Biochemist: What surface does this binder cover? The target is a polyketide cyclase/dehydrase from Actinomycetes.

Target: MTTLTKHTHSIHIDAPVQKVFGWIEVPANYVSVMQALESSALDLAEVTTTPEGTVADYKIKFRELGMHLTATMTREDYVRNERITDHSSLGVFHMMFVEPDDTGTKLTFVWDASKLMKMIDATFYHTDKHIDQALEKIKKEVEALS

Starting binder: FIYMIIKSLKEPKEQEEFYKKLVKEAEKNARKYFKELFKSEKEFKDWMKEFEKLVREELDKNN

The predicted pose of the binder on its target:
């Protein structure tokens, strides 16, 4: 599989797959990484669960360019201890994969978006540049768990 | 986050105000990163026309 390798980022985490996945699947933990790396004011809001008890969607409240907005992140694909796909109805798609490696876990982050969003990203956000920083923070947080 | 703002704006006056601010800031940033993004002034201007078109189209979907 070599498609979309430009927007694919990986990191090794010295922790079991279950610990890594258990941390990243919780919206509050994921949002905390965004909060630490972004200057935007954003907060996690309502989390909705499926009947099976997993996350169905969650809301993020944020402020950008003087506006107060709410985004809904829908968890469209979920396989426990393997992968998560979250989709914003506003055009950003990202996938997280975990797999065991020799001494822990390989965490992979893939993102994609519309042409317009990629143009916005190229001039405002530079997502690929910041993803490695986000993965390093996730690594630190998970490895600090006992 | 900018894209989420685009999808949320429904009032024409707010849309126009946001559009002007976004295009102005995007042009400024595209100039700042010009060597990284573009090979020529024509490519920059074509990019800006496409950007303006796509933003307007997305805003219009909310009406």
């Amino acid at each position: 599989m070599t498609t979309l390798t430009k927007h694919t980022h990986s990191i090794h985490i010295d922790a079991p797959v279950q610990k890594v996945f258990g941390w990243i699947e919780v919206p509050a933990n994921y949002v905390s990484v965004m909060q630490a790396l972004e200057s935007s004011a954003l907060d996690l809001a309502e989390v909705t669960t499926t009947p099976e008890g997993t996350v169905a969607d969650y809301k993020i409240k944020f402020r950008e360019l003087g506006m107060h907005l709410t985004a809904t992140m829908t968890r469209e694909d979920y396989v426990r201890n393997e992968r998560i796909t979250d989709h914003s109805s506003l055009g950003v798609f990202h996938m997280m994969f975990v797999e065991p490696d020799d001494t822990g876990t390989k965490l992979t982050f893939v993102w994609d978006a519309s042409k317009l969003m990629k143009m916005i990203d190229a001039t405002f956000y530079h997502t690929d540049k910041h993803i490695d920083q986000a993965l390093e923070k996730i690594k630190k947080e998970v490895e600090a768990l006992s | 986050f900018i894209y989420m703002i685009i999808k949320s704006l429904k009032e024409p006056k707010e849309q126009e105000e946001f559009y002007k601010k976004l295009v102005k800031e995007a042009e400024k940033n595209a100039r700042k990163y010009f060597k990284e993004l573009f090979k020529s002034e024509k490519e920059f201007k074509d990019w800006m026309k496409e950007f303006e078109k796509l933003v307007r189209e997305e805003l219009d979907k909310n009406n």

Structural biologist: A largely hydrophobic patch: the target's helix from Lys115 to Tyr125, His126 just beyond it, and nearby strand and loop residues including Phe62, Glu64, Met67 and Leu90. All three binder helices reach it. Every structure and binding effect here is computed, not measured.

Biochemist: Is predicted binding diminished by E25M+D60A? The binder's Glu25, in helix 2, lies against target Phe124, while Asp60, in helix 3, has no stable contact.

Structural biologist: No, it is enhanced, and this becomes the current lead. Met25 keeps the contact and Ala60 makes none. Methionine plausibly suits an aromatic neighbor better than a carboxylate does, though neither change is isolated.

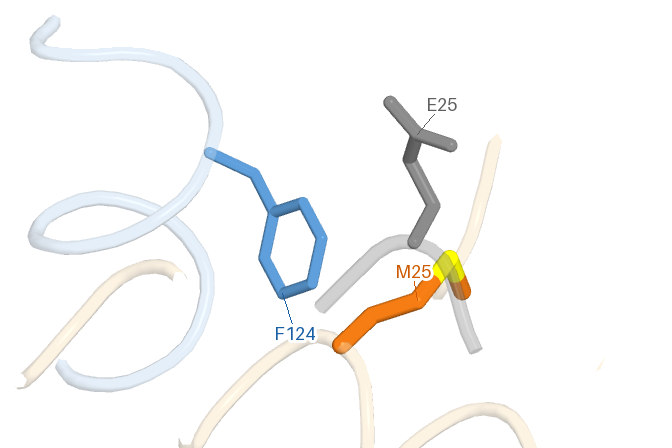
E25M beside target Phe124, with the old side chain gray, the new one orange and target residues blue. Here and below, any dashes link polar atoms that lie close in one sampled model; the discussion ignores those that don't recur across predictions.

Biochemist: Does A26Y+E58W improve predicted affinity? Ala26 touches the target's Phe124, and Glu58 its Leu116.

Structural biologist: No, it drops. Tyr26 spans target Met119, Ile120, Thr123 and Phe124, and Trp58 adds Leu90. But the binder shifts, pulling its Ile2 and Leu22 off Phe124, so the rings may be too bulky.

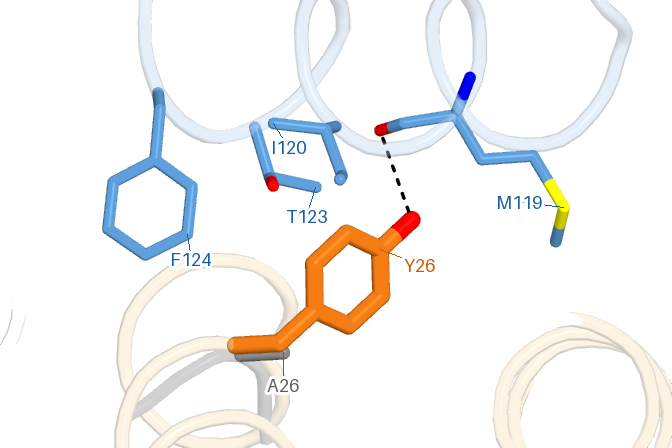
A26Y with target Met119, Ile120, Thr123 and Phe124, the old binder overlaid on the new pose.

Biochemist: Does L37A+F51L make a better or worse binder in the model? Leu37 grazes target Ala122 and Thr123; Phe51, in helix 3, rests on Leu116, Met119 and Ile120.

Structural biologist: A far worse one, with no reliable placement on the target. I suspect leucine cannot fill the ring's space, though losing Leu37 may also matter.

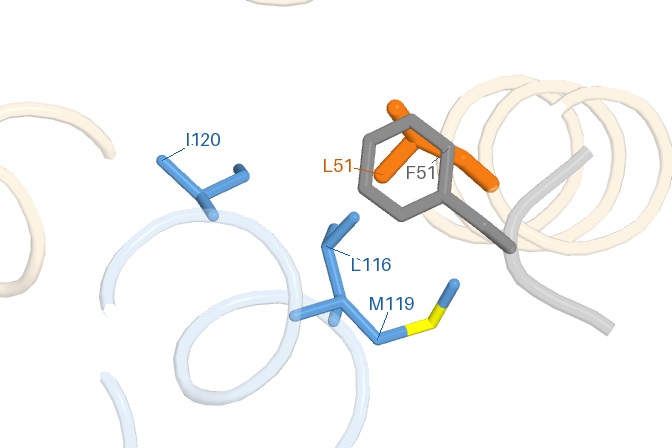
F51L with target Leu116, Met119 and Ile120.

Biochemist: Does A26G+L54A weaken predicted binding? Ala26 meets target Phe124, and Leu54 covers Lys115 and Leu116.

Structural biologist: Yes, greatly. Gly26 hardly reaches the target, Ala54 keeps only Leu116, and the binder's Phe51 loses Ile120. Both changes remove hydrophobic surface, and glycine may loosen helix 2.

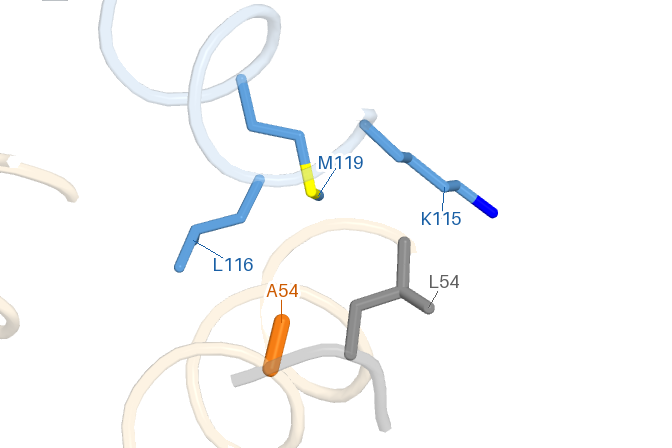
L54A with target Lys115, Leu116 and Met119.

Biochemist: Is affinity expected to improve with Y3E+L37G? Tyr3, in helix 1, contacts target Met117; Leu37 brushes Ala122 and Thr123.

Structural biologist: No, it is expected to fall. Neither replacement holds a contact, and the binder's Ile2 loses Phe124 and its hydrogen bond to Tyr125. A carboxylate probably fits poorly here, and glycine could again unsettle the helix.

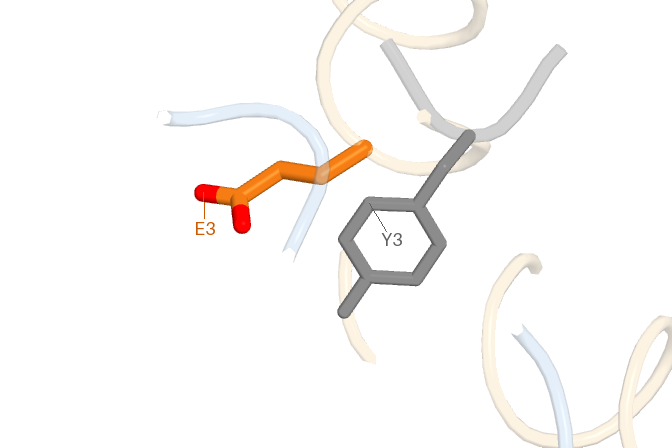
Y3E, with the old binder overlaid on the new pose and no target residue close enough to draw.

Biochemist: Is F1G+A26T predicted to be better or worse? The terminal Phe1 touches target Glu64 and Leu69, with a backbone hydrogen bond to Tyr125. Ala26 touches Phe124.

Structural biologist: Far better, and it becomes the current lead. Gly1 makes a backbone hydrogen bond to Glu64, and Thr26 contacts both Thr123 and Phe124. The binder's Ile2, Met4 and Ile5 gain packing on Tyr125, Ala71 and Met67, respectively. Removing the ring may let helix 1 settle in.

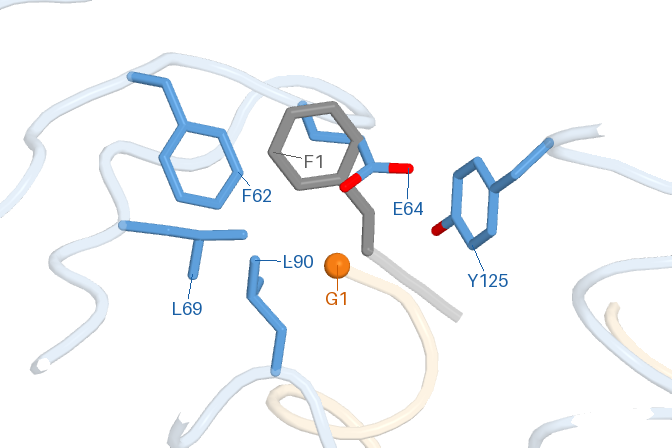
F1G with target Phe62, Glu64, Leu69, Leu90 and Tyr125.

Biochemist: Does modelled binding suffer with G1F+F51Q? Gly1 bonds to target Glu64, and Phe51 sits on Leu116, Met119 and Ile120.

Structural biologist: Yes, severely, and no dependable pose emerges. Polar glutamine seems ill suited to that hydrophobic patch, but the restored Phe1 could share the blame.

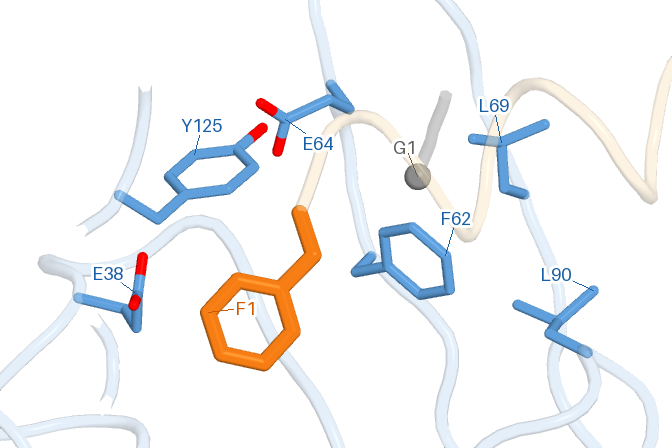
G1F with target Phe62, Glu64, Leu69, Leu90 and Tyr125.

Biochemist: Does I2N+E50D raise computed affinity? Ile2 nestles against target Ile120, Phe124 and Tyr125. Glu50 lies along Lys115 and Met119, forming a salt bridge with the lysine.

Structural biologist: No, it falls sharply. Asn2 keeps the backbone hydrogen bond to Tyr125 and Asp50 the salt bridge, but both lose their packing. Those polar links apparently cannot suffice without it.

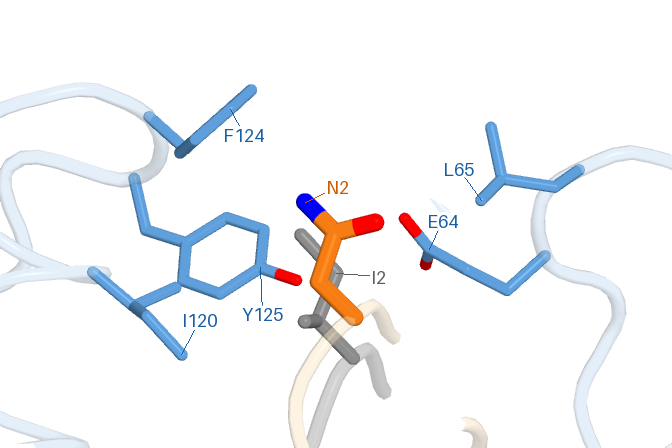
I2N with target Ile120, Phe124 and Tyr125.

Biochemist: Which way does the prediction go for F18A+N29L? Phe18 skims target Leu65. Asn29, in helix 2, touches Thr123 and hydrogen-bonds to its backbone.

Structural biologist: To a much worse binder. Ala18 has no stable contact. Leu29 touches Thr123 and Phe124 but cannot make the hydrogen bond, and the binder's Ile2 loses its bond to Tyr125. Asn29 may position the helix, or Phe18 may support the fold.

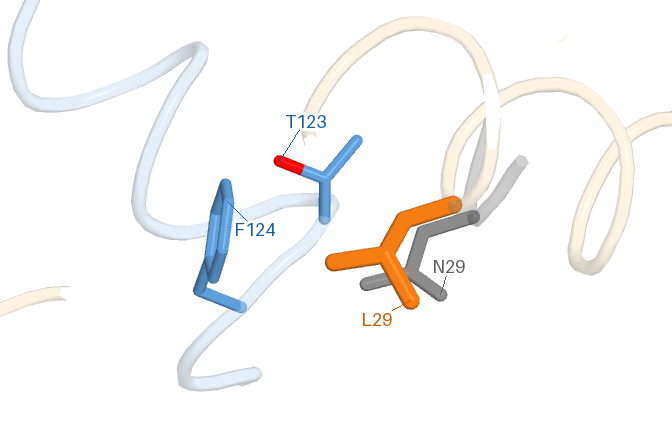
N29L with target Thr123 and Phe124.

Biochemist: Is predicted binding diminished by T26A+Y33R? Thr26 contacts target Thr123 and Phe124, while Tyr33 leans on His126.

Structural biologist: No, it is about the same, and the current lead stays. Ala26 keeps only Phe124, while Arg33 packs on His126 and hydrogen-bonds to it. Unless these effects cancel, the earlier gain probably owes more to Gly1 than to Thr26.

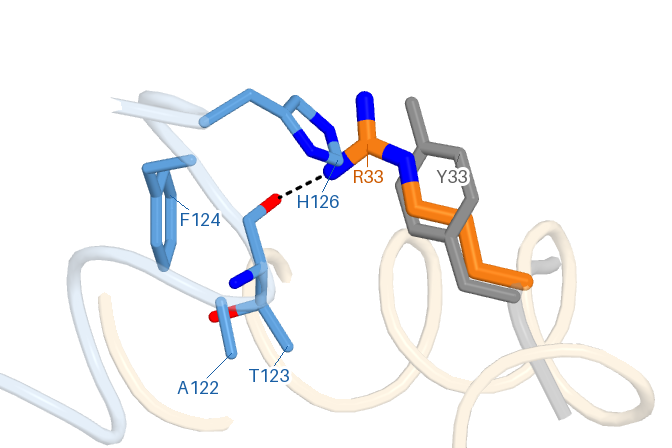
Y33R with target Ala122, Thr123, Phe124 and His126.

Biochemist: Should I2Y+L54D improve affinity? Ile2 touches target Ile120, Phe124 and Tyr125; Leu54 touches Lys115 and Leu116.

Structural biologist: No, a drop is predicted. Tyr2 trades packing on Tyr125 for Leu65, and Asp54 touches only Leu116, forming no salt bridge with Lys115. A charge against leucine is a plausible cost, as is the larger ring.

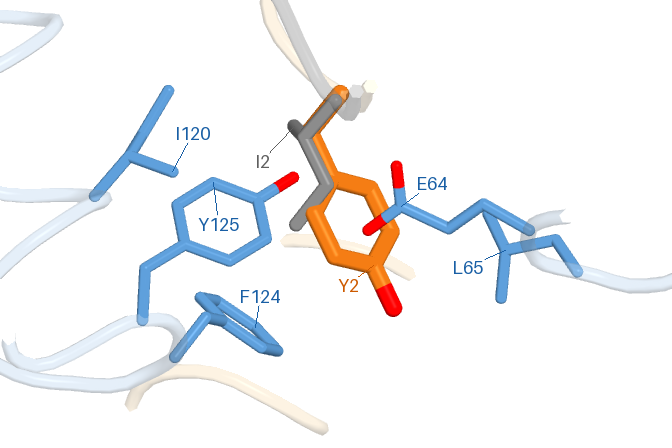
I2Y with target Leu65, Ile120, Phe124 and Tyr125.

Biochemist: Is I2V+F51S a better or worse binder in the model? Ile2 and Phe51 both contact target Ile120, along with their other hydrophobic partners.

Structural biologist: Far worse. Val2 packs only on Ile120, Ser51 just grazes Met119, and the binder's Thr26 loses its contacts. Every design replacing Phe51 fares very badly, suggesting the ring matters, although each carries a second change.

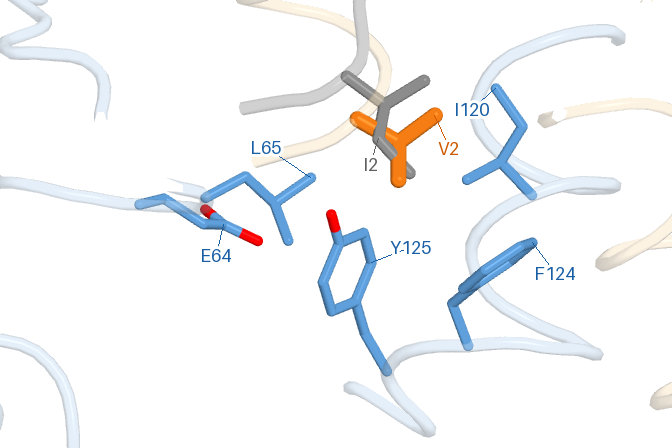
I2V with target Ile120, Phe124 and Tyr125.

Biochemist: Does I5F+M25I reduce predicted binding? Ile5 rests on target Met67, and Met25 on Phe124.

Structural biologist: Yes, by a wide margin. Phe5 finds no stable contact. Ile25 still touches Phe124, but its neighbor Thr26 no longer does. Both changes stay hydrophobic, so shape seems to matter too.

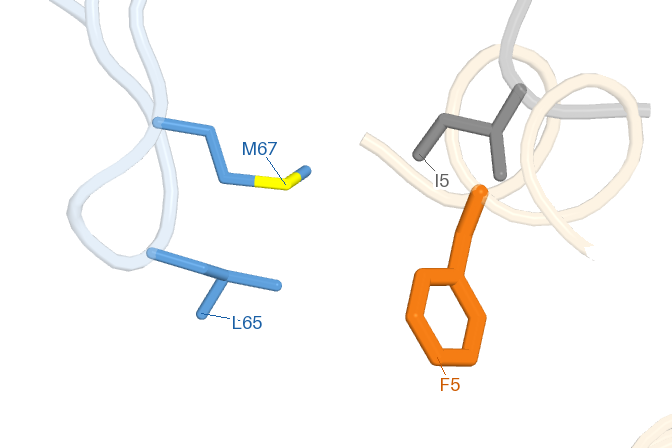
I5F with target Leu65 and Met67.

Biochemist: Does computed affinity improve with E11D+Y33R? Glu11, in a loop, has no lasting target contact, and Tyr33 lies against target His126.

Structural biologist: No, it holds steady, so the current lead remains. Asp11 also makes no contact. Arg33 packs on His126 and hydrogen-bonds to it and to the Ala122 backbone. Arginine seems an even trade for tyrosine.

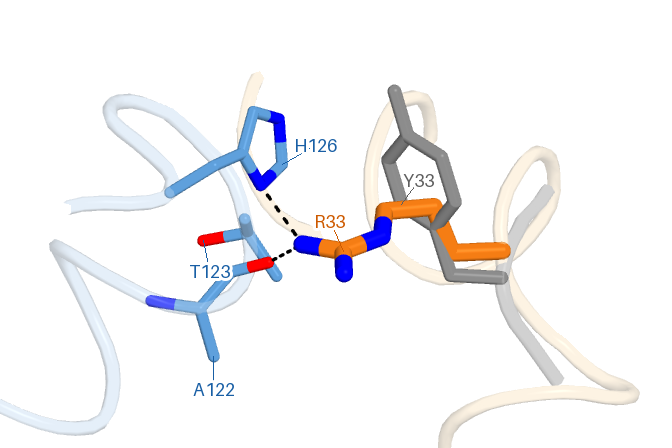
Y33R with target Ala122, Thr123 and His126.

Biochemist: Would L22F+E50R be better or worse? Leu22 touches target Phe124; Glu50 pairs with Lys115 and touches Met119.

Structural biologist: Worse, by prediction. Phe22 additionally reaches Ile120, while the binder's Phe51 loses it. Arg50 keeps only Met119. Replacing a salt bridge with a like charge probably hurts, and Phe22 may crowd Phe51.

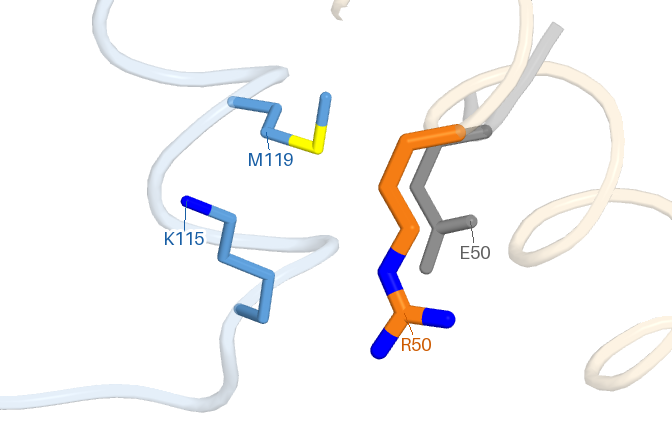
E50R with target Lys115 and Met119.

Biochemist: Is modelled binding diminished by T26W+V55M? Thr26 meets target Thr123 and Phe124, and Val55 only brushes Leu116.

Structural biologist: Yes, diminished. Trp26 adds packing on Met119 and hydrogen bonds to its backbone and to Thr123, while Met55 settles on Leu116. Yet the binder's Trp47 loses Thr123. As with tyrosine, a large ring at 26 may displace useful contacts.

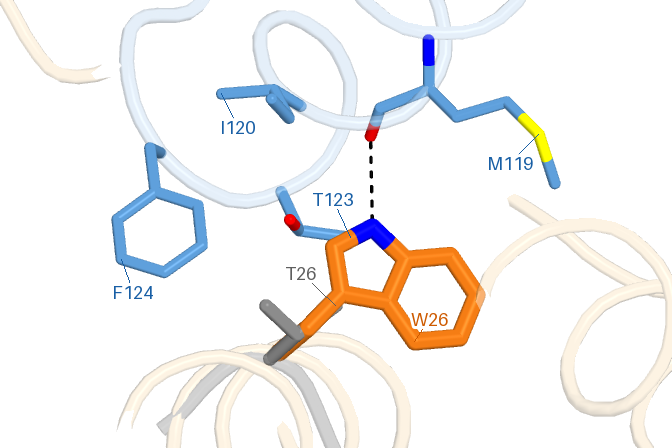
T26W with target Met119, Ile120, Thr123 and Phe124.

Biochemist: Does G1F+Y33N increase predicted affinity? Gly1 hydrogen-bonds to target Glu64, and Tyr33 contacts His126.

Structural biologist: No, it drops steeply. Phe1 packs on Phe62 and Glu64, but its backbone bonds to Tyr125 instead, and the binder's Met4 loses Ala71. Asn33 scarcely reaches His126. The ring may disturb helix 1, and asparagine looks too short.

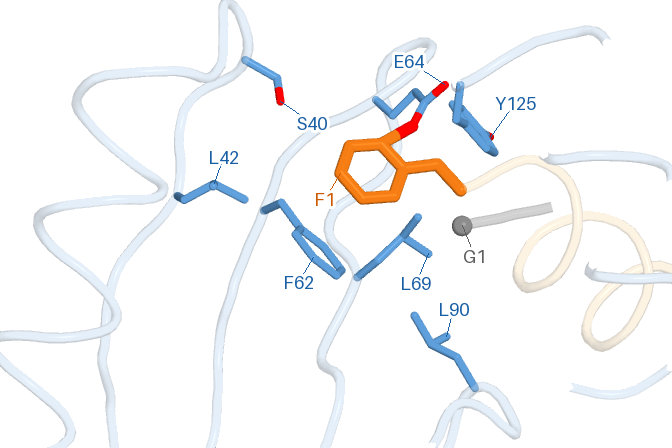
G1F with target Phe62, Glu64, Leu69, Leu90 and Tyr125.

Biochemist: Which design is best overall?

Structural biologist: The one carrying E25M+D60A and F1G+A26T. It is predicted to bind far better than the start, with a confidently modelled interface.

Final binder: GIYMIIKSLKEPKEQEEFYKKLVKMTEKNARKYFKELFKSEKEFKDWMKEFEKLVREELAKNN

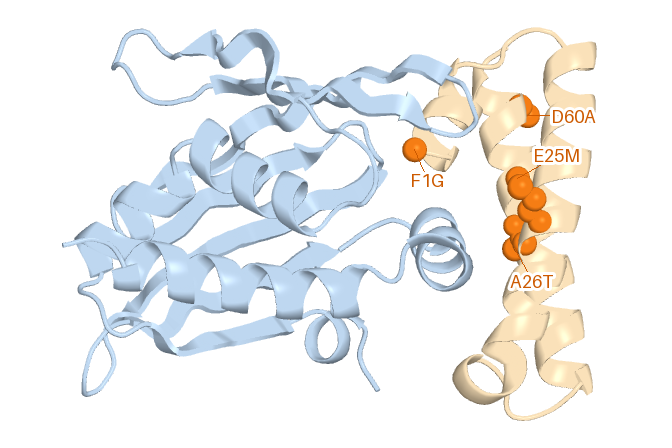
The final complex, with the target pale blue, the binder pale orange and the changed side chains as orange spheres.

Biochemist: What does this target want from a binder?

Structural biologist: The predictions favor close hydrophobic packing along its helix, though paired changes leave individual credit uncertain. On the binder, that means Phe51, Trp47 and Leu54 over the target's Leu116, Met119 and Ile120, with Ile2, Leu22 and Met25 around its Phe124. Tyr3, Met4 and Ile5 extend the cover to target Met117, Phe62 and Met67.

They also favor glycine at position 1, a small residue such as threonine or alanine at 26, Asn29 bonding to the target's Thr123 backbone, a long tyrosine or arginine at 33 for His126, and Glu50 opposite Lys115. They disfavor large rings at 1, 5 and 26, glycine in helix 2, a positive charge at 50, and smaller or polar replacements at 2, 51 and 54. Extra contacts are not expected to help when they dislodge existing ones.